The target is a cyclic nucleotide-binding domain-containing protein from Pseudonocardiales.

Target sequence: MSSPPAPGLYCVFRRREVVIPAGDQLPYVDEDWADALVVVASGEVDLCCSRGGSRRFGPGSLLFFVGLGLVALRNPGLGPTVLVAHSRS

Starting nanobody, numbered sequentially along the chain: QVQLVESGGGLVQAGGSLRLSCAASGSPISTYTIGWYRQAPGKQRELVAVITSSGRTNYADSVEGRSTISSDNAKNTVYLQLSSLKPEDTAVYYCNAFRFRLRSSSGYESYWGQGTQVTVSS

Backbone model:
């Protein structure tokens, strides 16, 4: 939980680029993606839910992962998937 | 880097229980997110359970209520306790160690064990 910044302070954002090789997947936990606004910069990503279903997103998608019940991020494609995450910390 | 060795698989009757072990060497397992995955013949590898470096856990719905992931950092080992086993749980179970690199905005480490077979007979 963040407080409003004091007068004279500026917001600081972090940028992270996550590359998922073709056919690979990453385990998902909310803490790795907290406060992150995620852009699919290239390729496709499947957001894999704990219920066993998934939803596929392609380039240009703007996503917020936290609270969706995700367990994994999978690259269904034949080339690398690049996710760019912008977060406050 | 870390090396992972799974053990504890075997043949078990439906309704039975198993405890799988993921023993790590080379680095403290407590610095990784550890995931258990499984893969049945002809199916995609699916996540079963995960435990973070902070001890938070998450489970696939297919095993929720029937599984517990836990860590023994002194033994550098993560366990997956499976109970009320069903034939559908038959698969090779794999352990994965994952973390984002501390000094990189774009890198991560991901290491897999060799797998341990679980076979549930009716």
């Amino acid at each position: 939980m963040s407080s409003p910044p004091a007068p004279g302070l500026y917001c600081v954002f972090r940028r992270r680029e996550v590359v998922i090789p073709a056919g690979d997947q990453l385990p998902y936990v909310d803490e790795d993606w907290a406060d992150a606004l995620v852009v699919v910069a290239s390729g496709e990503v499947d957001l894999c839910c704990s219920r066993g279903g998934s939803r596929r997103f392609g380039p240009g998608s703007l996503l917020f992962f936290v609270g969706l019940g995700l367990v994994a991020l999978r690259n269904p494609g034949l080339g690398p998937t690049v996710l760019v995450a912008h977060s406050r910390s | 880097q870390v090396q992972l060795v799974e053990s504890g698989g075997g043949l078990v009757q439906a309704g039975g229980s198993l405890r799988l072990s993921c023993a790590a060497s080379g680095s403290p397992i407590s610095t990784y997110t550890i995931g258990w995955y499984r893969q049945a013949p002809g199916k995609q590898r699916e996540l079963v359970a995960v435990i973070t470096s902070s001890g938070r856990t998450n489970y696939a719905d297919s095993v929720e209520g029937r599984s517990t992931i836990s860590s023994d950092n002194a033994k550098n080992t993560v366990y997956l306790q499976l109970s009320s086993l069903k034939p559908e749980d038959t698969a090779v179970y794999y352990c994965n160690a994952f973390r984002f690199r501390l000094r990189s905005s774009s890198g991560y480490e991901s290491y897999w064990g060799q797998g341990t077979q679980v076979t549930v007979s009716s």

All structures here are predicted, and the binding outcomes are computed from them rather than measured.

## Variant 1: Y108→L

Q: In the binder's CDR3, Y108 rests against target V18 and L26 and hydrogen-bonds to the backbone of V19. What does Y108→L do?

A: It causes a large predicted loss, and the complex can no longer be modelled with confidence. Leucine is hydrophobic but shorter and lacks a hydroxyl, so it probably cannot reproduce tyrosine's fit.

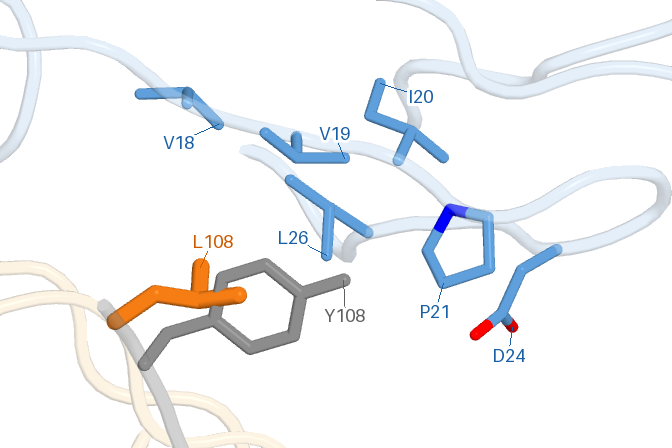
Y108→L near target V18, V19 and L26, with the old side chain gray, the new one orange and target residues blue. Throughout, dashed lines are the polar contacts of just the one model drawn; the discussion ignores those that don't recur across predictions.

## Variant 2: T52→F, S105→Y, Y108→M

Q: Binder T52, in CDR2, touches target V29 and hydrogen-bonds to E31. In CDR3, S105 pairs backbone to backbone with target E17, and Y108 sits on V18 and L26. What follows from T52→F, S105→Y and Y108→M?

A: The result is a predicted loss, with no reliable placement of the binder. Two small residues become bulky and the tyrosine disappears, so any of the three could be responsible.

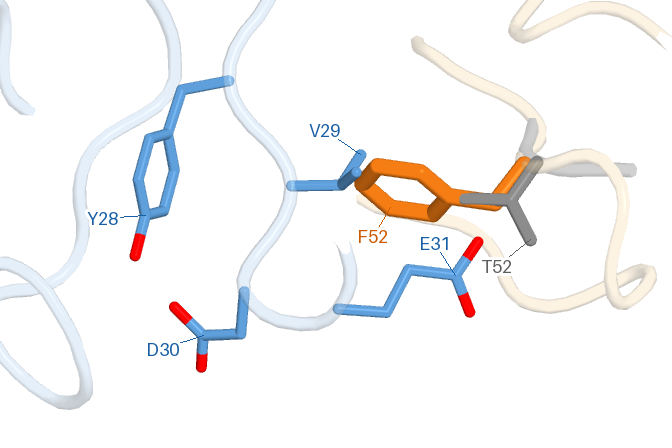
T52→F, laid onto the earlier design's pose, near target V29 and E31.

## Variant 3: S54→N, F98→L, F100→W

Q: Binder S54, in CDR2, grazes target E31. In CDR3, F98 lies against target L26 and P27, and F100 against R16, V18 and D32. How do S54→N, F98→L and F100→W fare?

A: Together they bring a large predicted loss and an uncertain pose. Resizing both phenylalanines may spoil the packing, though no mutation is tested alone.

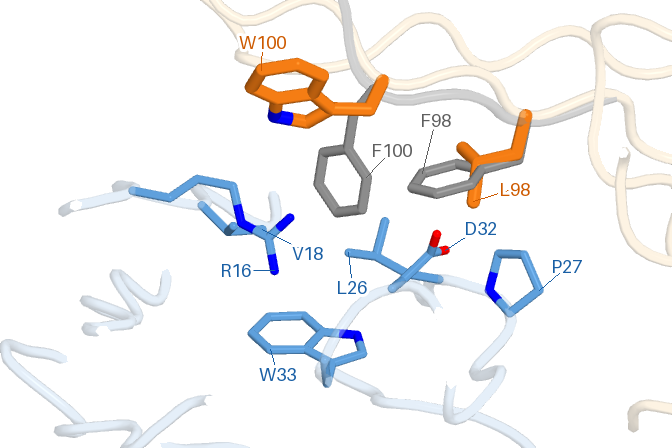
F98→L and F100→W, laid onto the earlier design's pose, near target V18, L26, P27 and D32.

## Variant 4: F98→L, S105→L, G107→N

Q: Within CDR3, F98 covers target L26 and P27, S105 bonds to the E17 backbone, and G107 makes no lasting contact. What happens with F98→L, S105→L and G107→N?

A: Again the predicted loss is large, and the binder finds no dependable position. F98→L is shared with variant 3, which casts suspicion on losing that ring without proving it the cause.

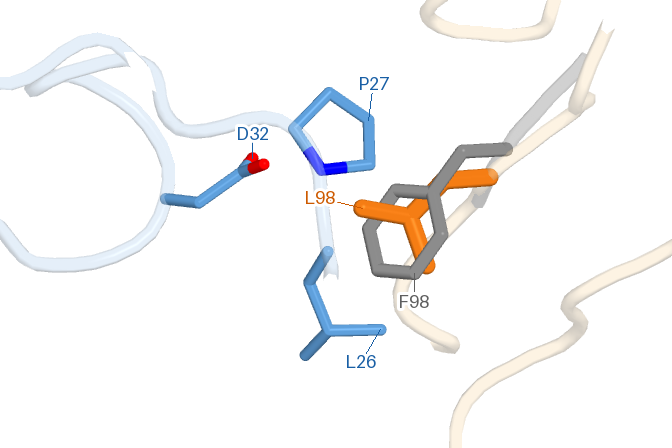
F98→L beside target L26, P27 and D32.

## Variant 5: Y108→F

Q: Binder Y108 contacts target V18 and L26 and bonds to the V19 backbone. Y108→F keeps the ring and removes the hydroxyl. What is the effect?

A: A large predicted loss follows, leaving the pose unresolved. The ring alone is evidently insufficient, which suggests that the hydroxyl helps anchor CDR3 to the target strand at V19.

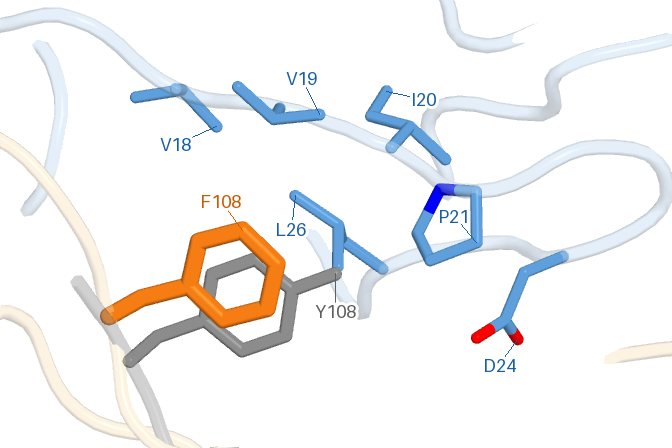
Y108→F beside target V18, V19 and L26.

## Variant 6: N96→K, S105→H

Q: In CDR3, N96 only brushes target P27, while S105 has its backbone bond to E17. What comes of N96→K and S105→H?

A: This pair gives a large predicted loss and no trustworthy complex. Lysine may be hard to accommodate beside the nonpolar P27, or histidine may disturb the loop; the two cannot be separated.

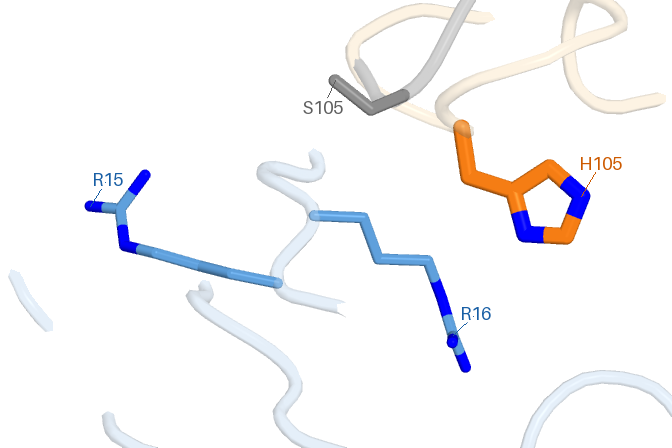
S105→H near target R15 and R16.

## Variant 7: S105→A, S106→D

Q: Binder S105 bonds to the backbone of target E17, which the neighboring S106 hardly reaches. How does the design respond to S105→A and S106→D?

A: Predicted binding is essentially unchanged, so the starting design remains the running best. A105 only skims target R15, R16 and E17, while D106 lies against E17 and bonds to its backbone. Binder D61 loses a hydrogen bond to target S50. The grip on E17 seems simply to shift one position along the loop.

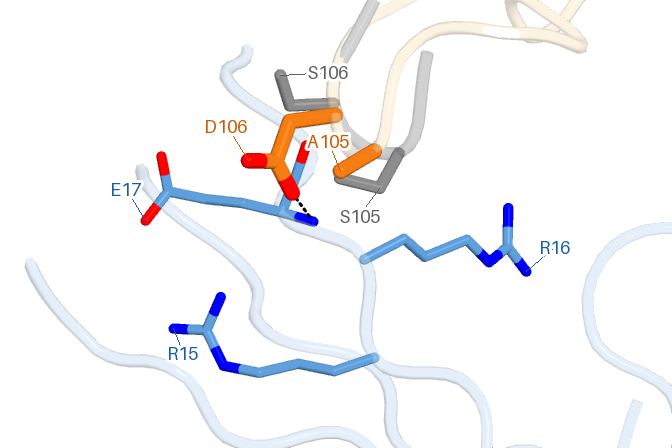
S105→A and S106→D near target R15, R16 and E17.

## Variant 8: T52→L

Q: Binder T52 sits against target V29 and E31 and hydrogen-bonds to the latter. What does T52→L do alone?

A: It produces a predicted loss, and the docking becomes uncertain. Like phenylalanine in variant 2, leucine is larger than threonine and has no hydroxyl. A small, polar residue probably suits this spot beside a glutamate better.

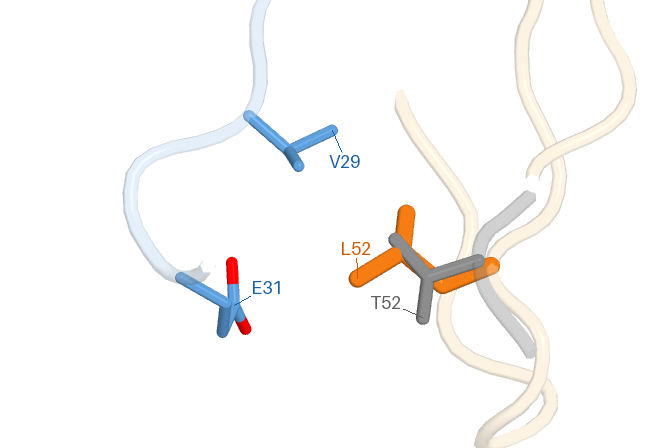
T52→L beside target V29 and E31.

## Variant 9: S104→D, G107→S, S110→N

Q: The CDR3 residues S104, G107 and S110 have no steady contact with the target. What results from S104→D, G107→S and S110→N?

A: There is a predicted gain, and all three enter the running best. D104 rests against target R14 and forms a salt bridge with it, N110 bonds to the backbone of target Q25, and S107 makes no lasting contact. Binder L47 loses touch with target P27, and D61 drops a hydrogen bond to target S50. Charge pairing with R14 is a plausible contributor, but it is not isolated.

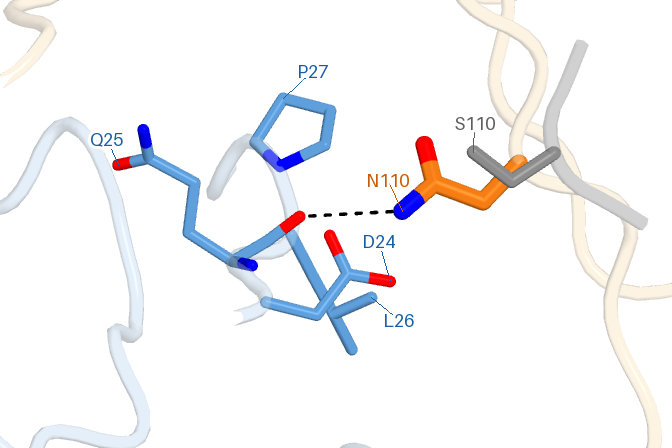
S110→N near target D24, Q25, L26 and P27.

## Variant 10: T33→V, Y108→N

Q: Binder T33, in CDR1, lightly touches target V29. Y108 now rests on target V18, V19 and L26, keeping its backbone bond. How do T33→V and Y108→N turn out?

A: They lead to a large predicted loss, with no convincing pose. Asparagine can hydrogen-bond but lacks tyrosine's reach and ring. Variants 1 and 5 make it the likelier cause, although T33→V may contribute.

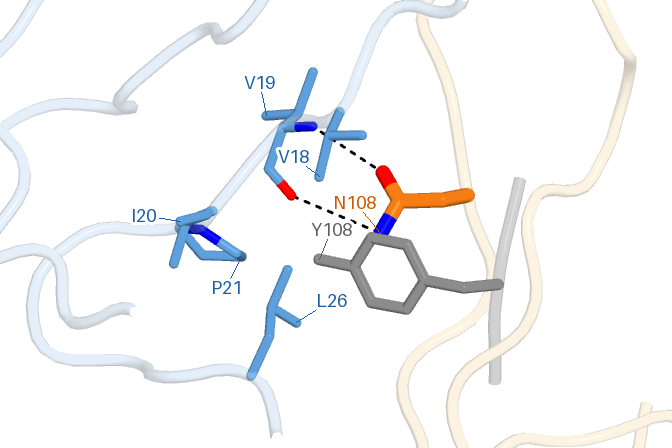
Y108→N near target V18, V19 and L26.

## Variant 11: R56→S, D104→P, Y108→R

Q: Binder R56, in CDR2, forms a salt bridge with target E31, as D104 does with target R14. Y108 occupies the V18, V19 and L26 patch. What is the outcome of R56→S, D104→P and Y108→R?

A: The predicted loss is large, and the binder's placement is unreliable. Both charge pairs are removed and a charged side chain is offered to a hydrophobic patch, so several causes are plausible.

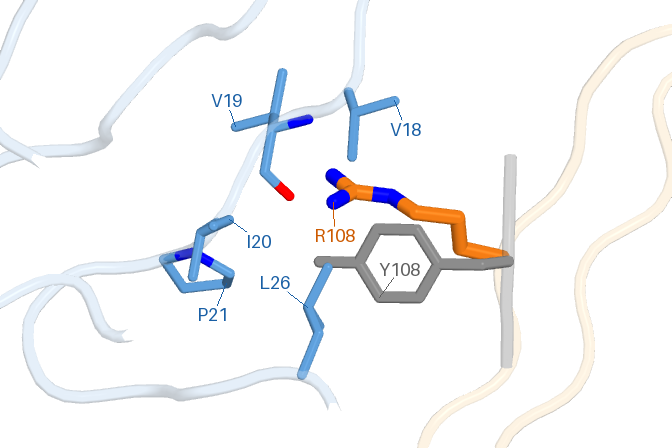
Y108→R, laid onto the earlier design's pose, near target V18, V19 and L26.

## Variant 12: S106→G

Q: In the running best, CDR3 residue S106 lies against target E17 and bonds to its backbone. What does S106→G do?

A: The mutation yields a predicted gain and joins the running best. G106 makes only glancing contact with target R16, E17 and V18, so the contacts do not explain the result. Glycine may let the loop adopt a less strained shape.

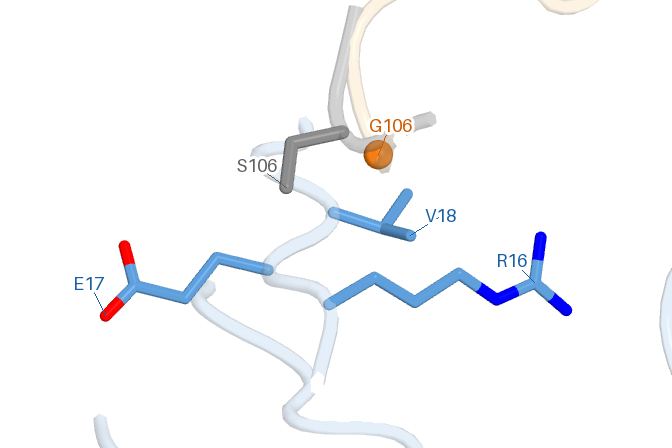
S106→G beside target R16, E17 and V18.

## Variant 13: F100→W, D104→Y, G106→Y

Q: Binder F100 touches target V18 and D32, D104 pairs with R14, and G106 skims R16 to V18. What happens with F100→W, D104→Y and G106→Y?

A: A predicted loss results. W100 keeps the old contacts, reaches target W33 and hydrogen-bonds to D32. Y106 lies on target R15 and R16, and binder N110 gains a bond to target D24. Y104, however, has no steady partner. Losing the salt bridge or glycine's flexibility may outweigh the added contacts.

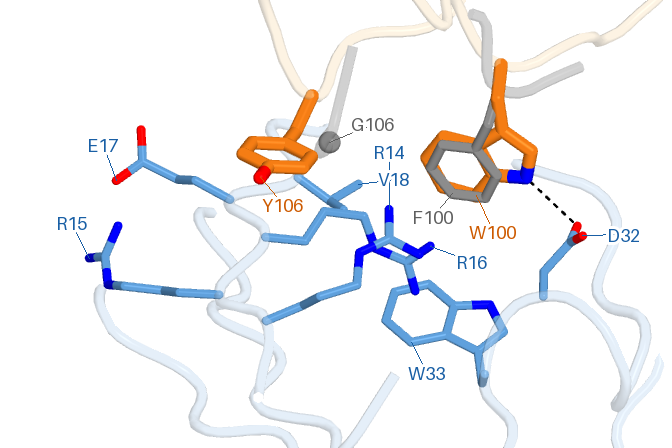
F100→W and G106→Y near target R15, R16, V18, D32 and W33.

## Variant 14: N58→K, L102→D

Q: Binder N58, in CDR2, now only grazes target L70 and V71, and L102 in CDR3 has no stable contact. How do N58→K and L102→D perform?

A: The pair gives a predicted gain and is carried into the running best. K58 bonds to the target L70 backbone and rests against V71, as its long, amine-tipped chain allows. D102 has no steady partner, and D104 packs less against target R14 while keeping the salt bridge. The contacts point toward K58, but an indirect effect of D102 remains possible.

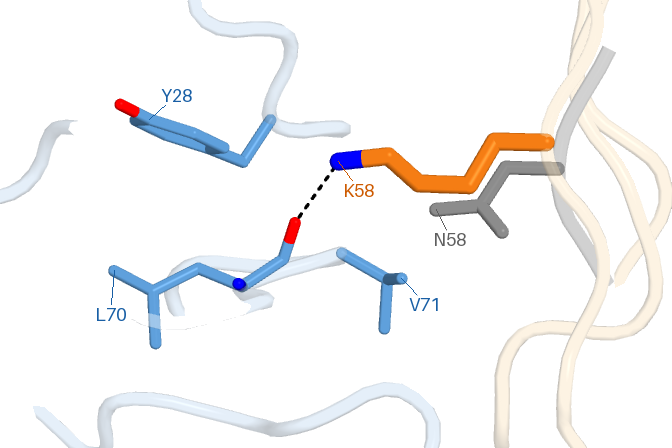
N58→K near target Y28, L70 and V71.

## Variant 15: P28→T

Q: Binder P28, in CDR1, makes no sustained contact with the target. What is the effect of P28→T?

A: The prediction scarcely moves, and the running best keeps proline. T28 also stays clear of the target, which probably explains the tolerance. Binder Q44 loses contact with target R74 at no evident cost.

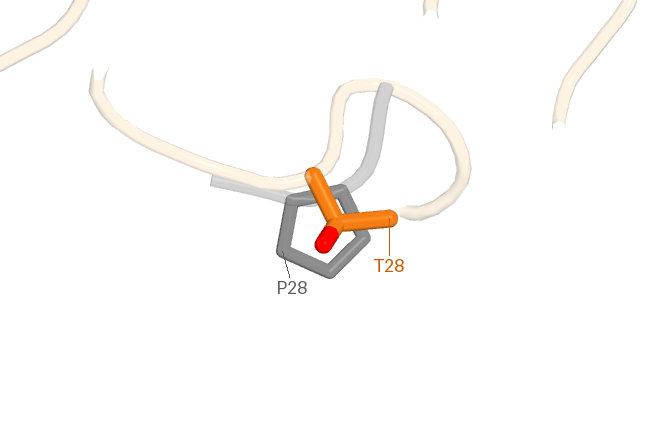
P28→T, with no target residue close enough to be drawn.

## Variant 16: N110→S

Q: Binder N110, in CDR3, hydrogen-bonds to the backbone of target Q25. What follows from N110→S, which restores the starting residue?

A: A predicted gain makes this the running best. S110 has no steady contact, binder L47 regains target P27, and Y108 no longer packs against V19. The smaller side chain may let the binder settle better. In this background, asparagine is a net cost despite its hydrogen bond.

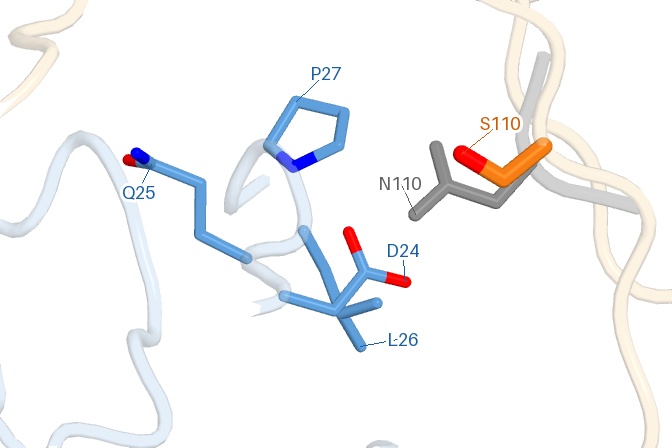
N110→S near target D24, Q25, L26 and P27.

## Variant 17: S105→Q

Q: Binder S105 now makes only slight contact with target R16. What does S105→Q do?

A: Predicted binding holds about level, so serine stays. Q105 likewise just brushes R16. Binder R103 moves away from the like-charged target R14, while Y108 loses its bond to the V19 backbone. These effects may cancel, or that bond may matter less by this stage.

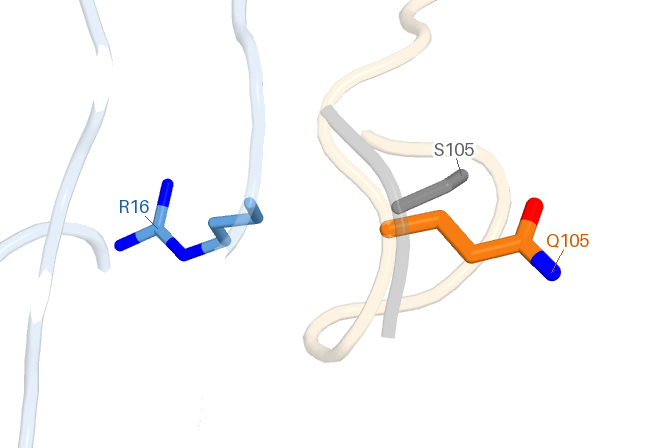
S105→Q beside target R16.

## What this target wants

The best design overall is variant 16, which carries N58→K, L102→D, S104→D, S106→G and G107→S. It shows a large predicted gain over the start and a confidently modelled interface.

Final sequence: QVQLVESGGGLVQAGGSLRLSCAASGSPISTYTIGWYRQAPGKQRELVAVITSSGRTKYADSVEGRSTISSDNAKNTVYLQLSSLKPEDTAVYYCNAFRFRDRDSGSYESYWGQGTQVTVSS

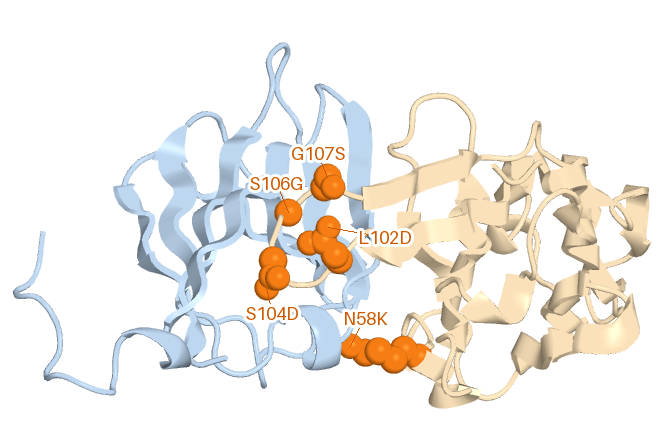
The final complex, with the target pale blue, the binder pale orange and side chains that differ from the start as orange spheres.

The predictions most clearly favor tyrosine at binder position 108, with its ring on target V18 and L26 and a hydrogen bond to the V19 backbone. Every variant that replaces it shows a predicted loss. They also support keeping F98 over target L26 and P27, and F100 against V18 and D32, although neither is mutated alone.

Around these aromatic residues, the favored design pairs binder D104 with target R14 and binder R56 with target E31, while K58 reaches the target L70 backbone. The untested framework residues also contribute contacts: Y37 and R45 meet target Q25, L47 covers P27, V71 and A72, and D61 engages S50 and R51.

Elsewhere, the predictions favor small side chains: threonine at 52 beside target V29, glycine at 106 and serine at 110. They argue against bulky hydrophobic residues at 52, and against assuming that an added contact is an improvement, since removing a hydrogen bond at either 106 or 110 accompanies a predicted gain.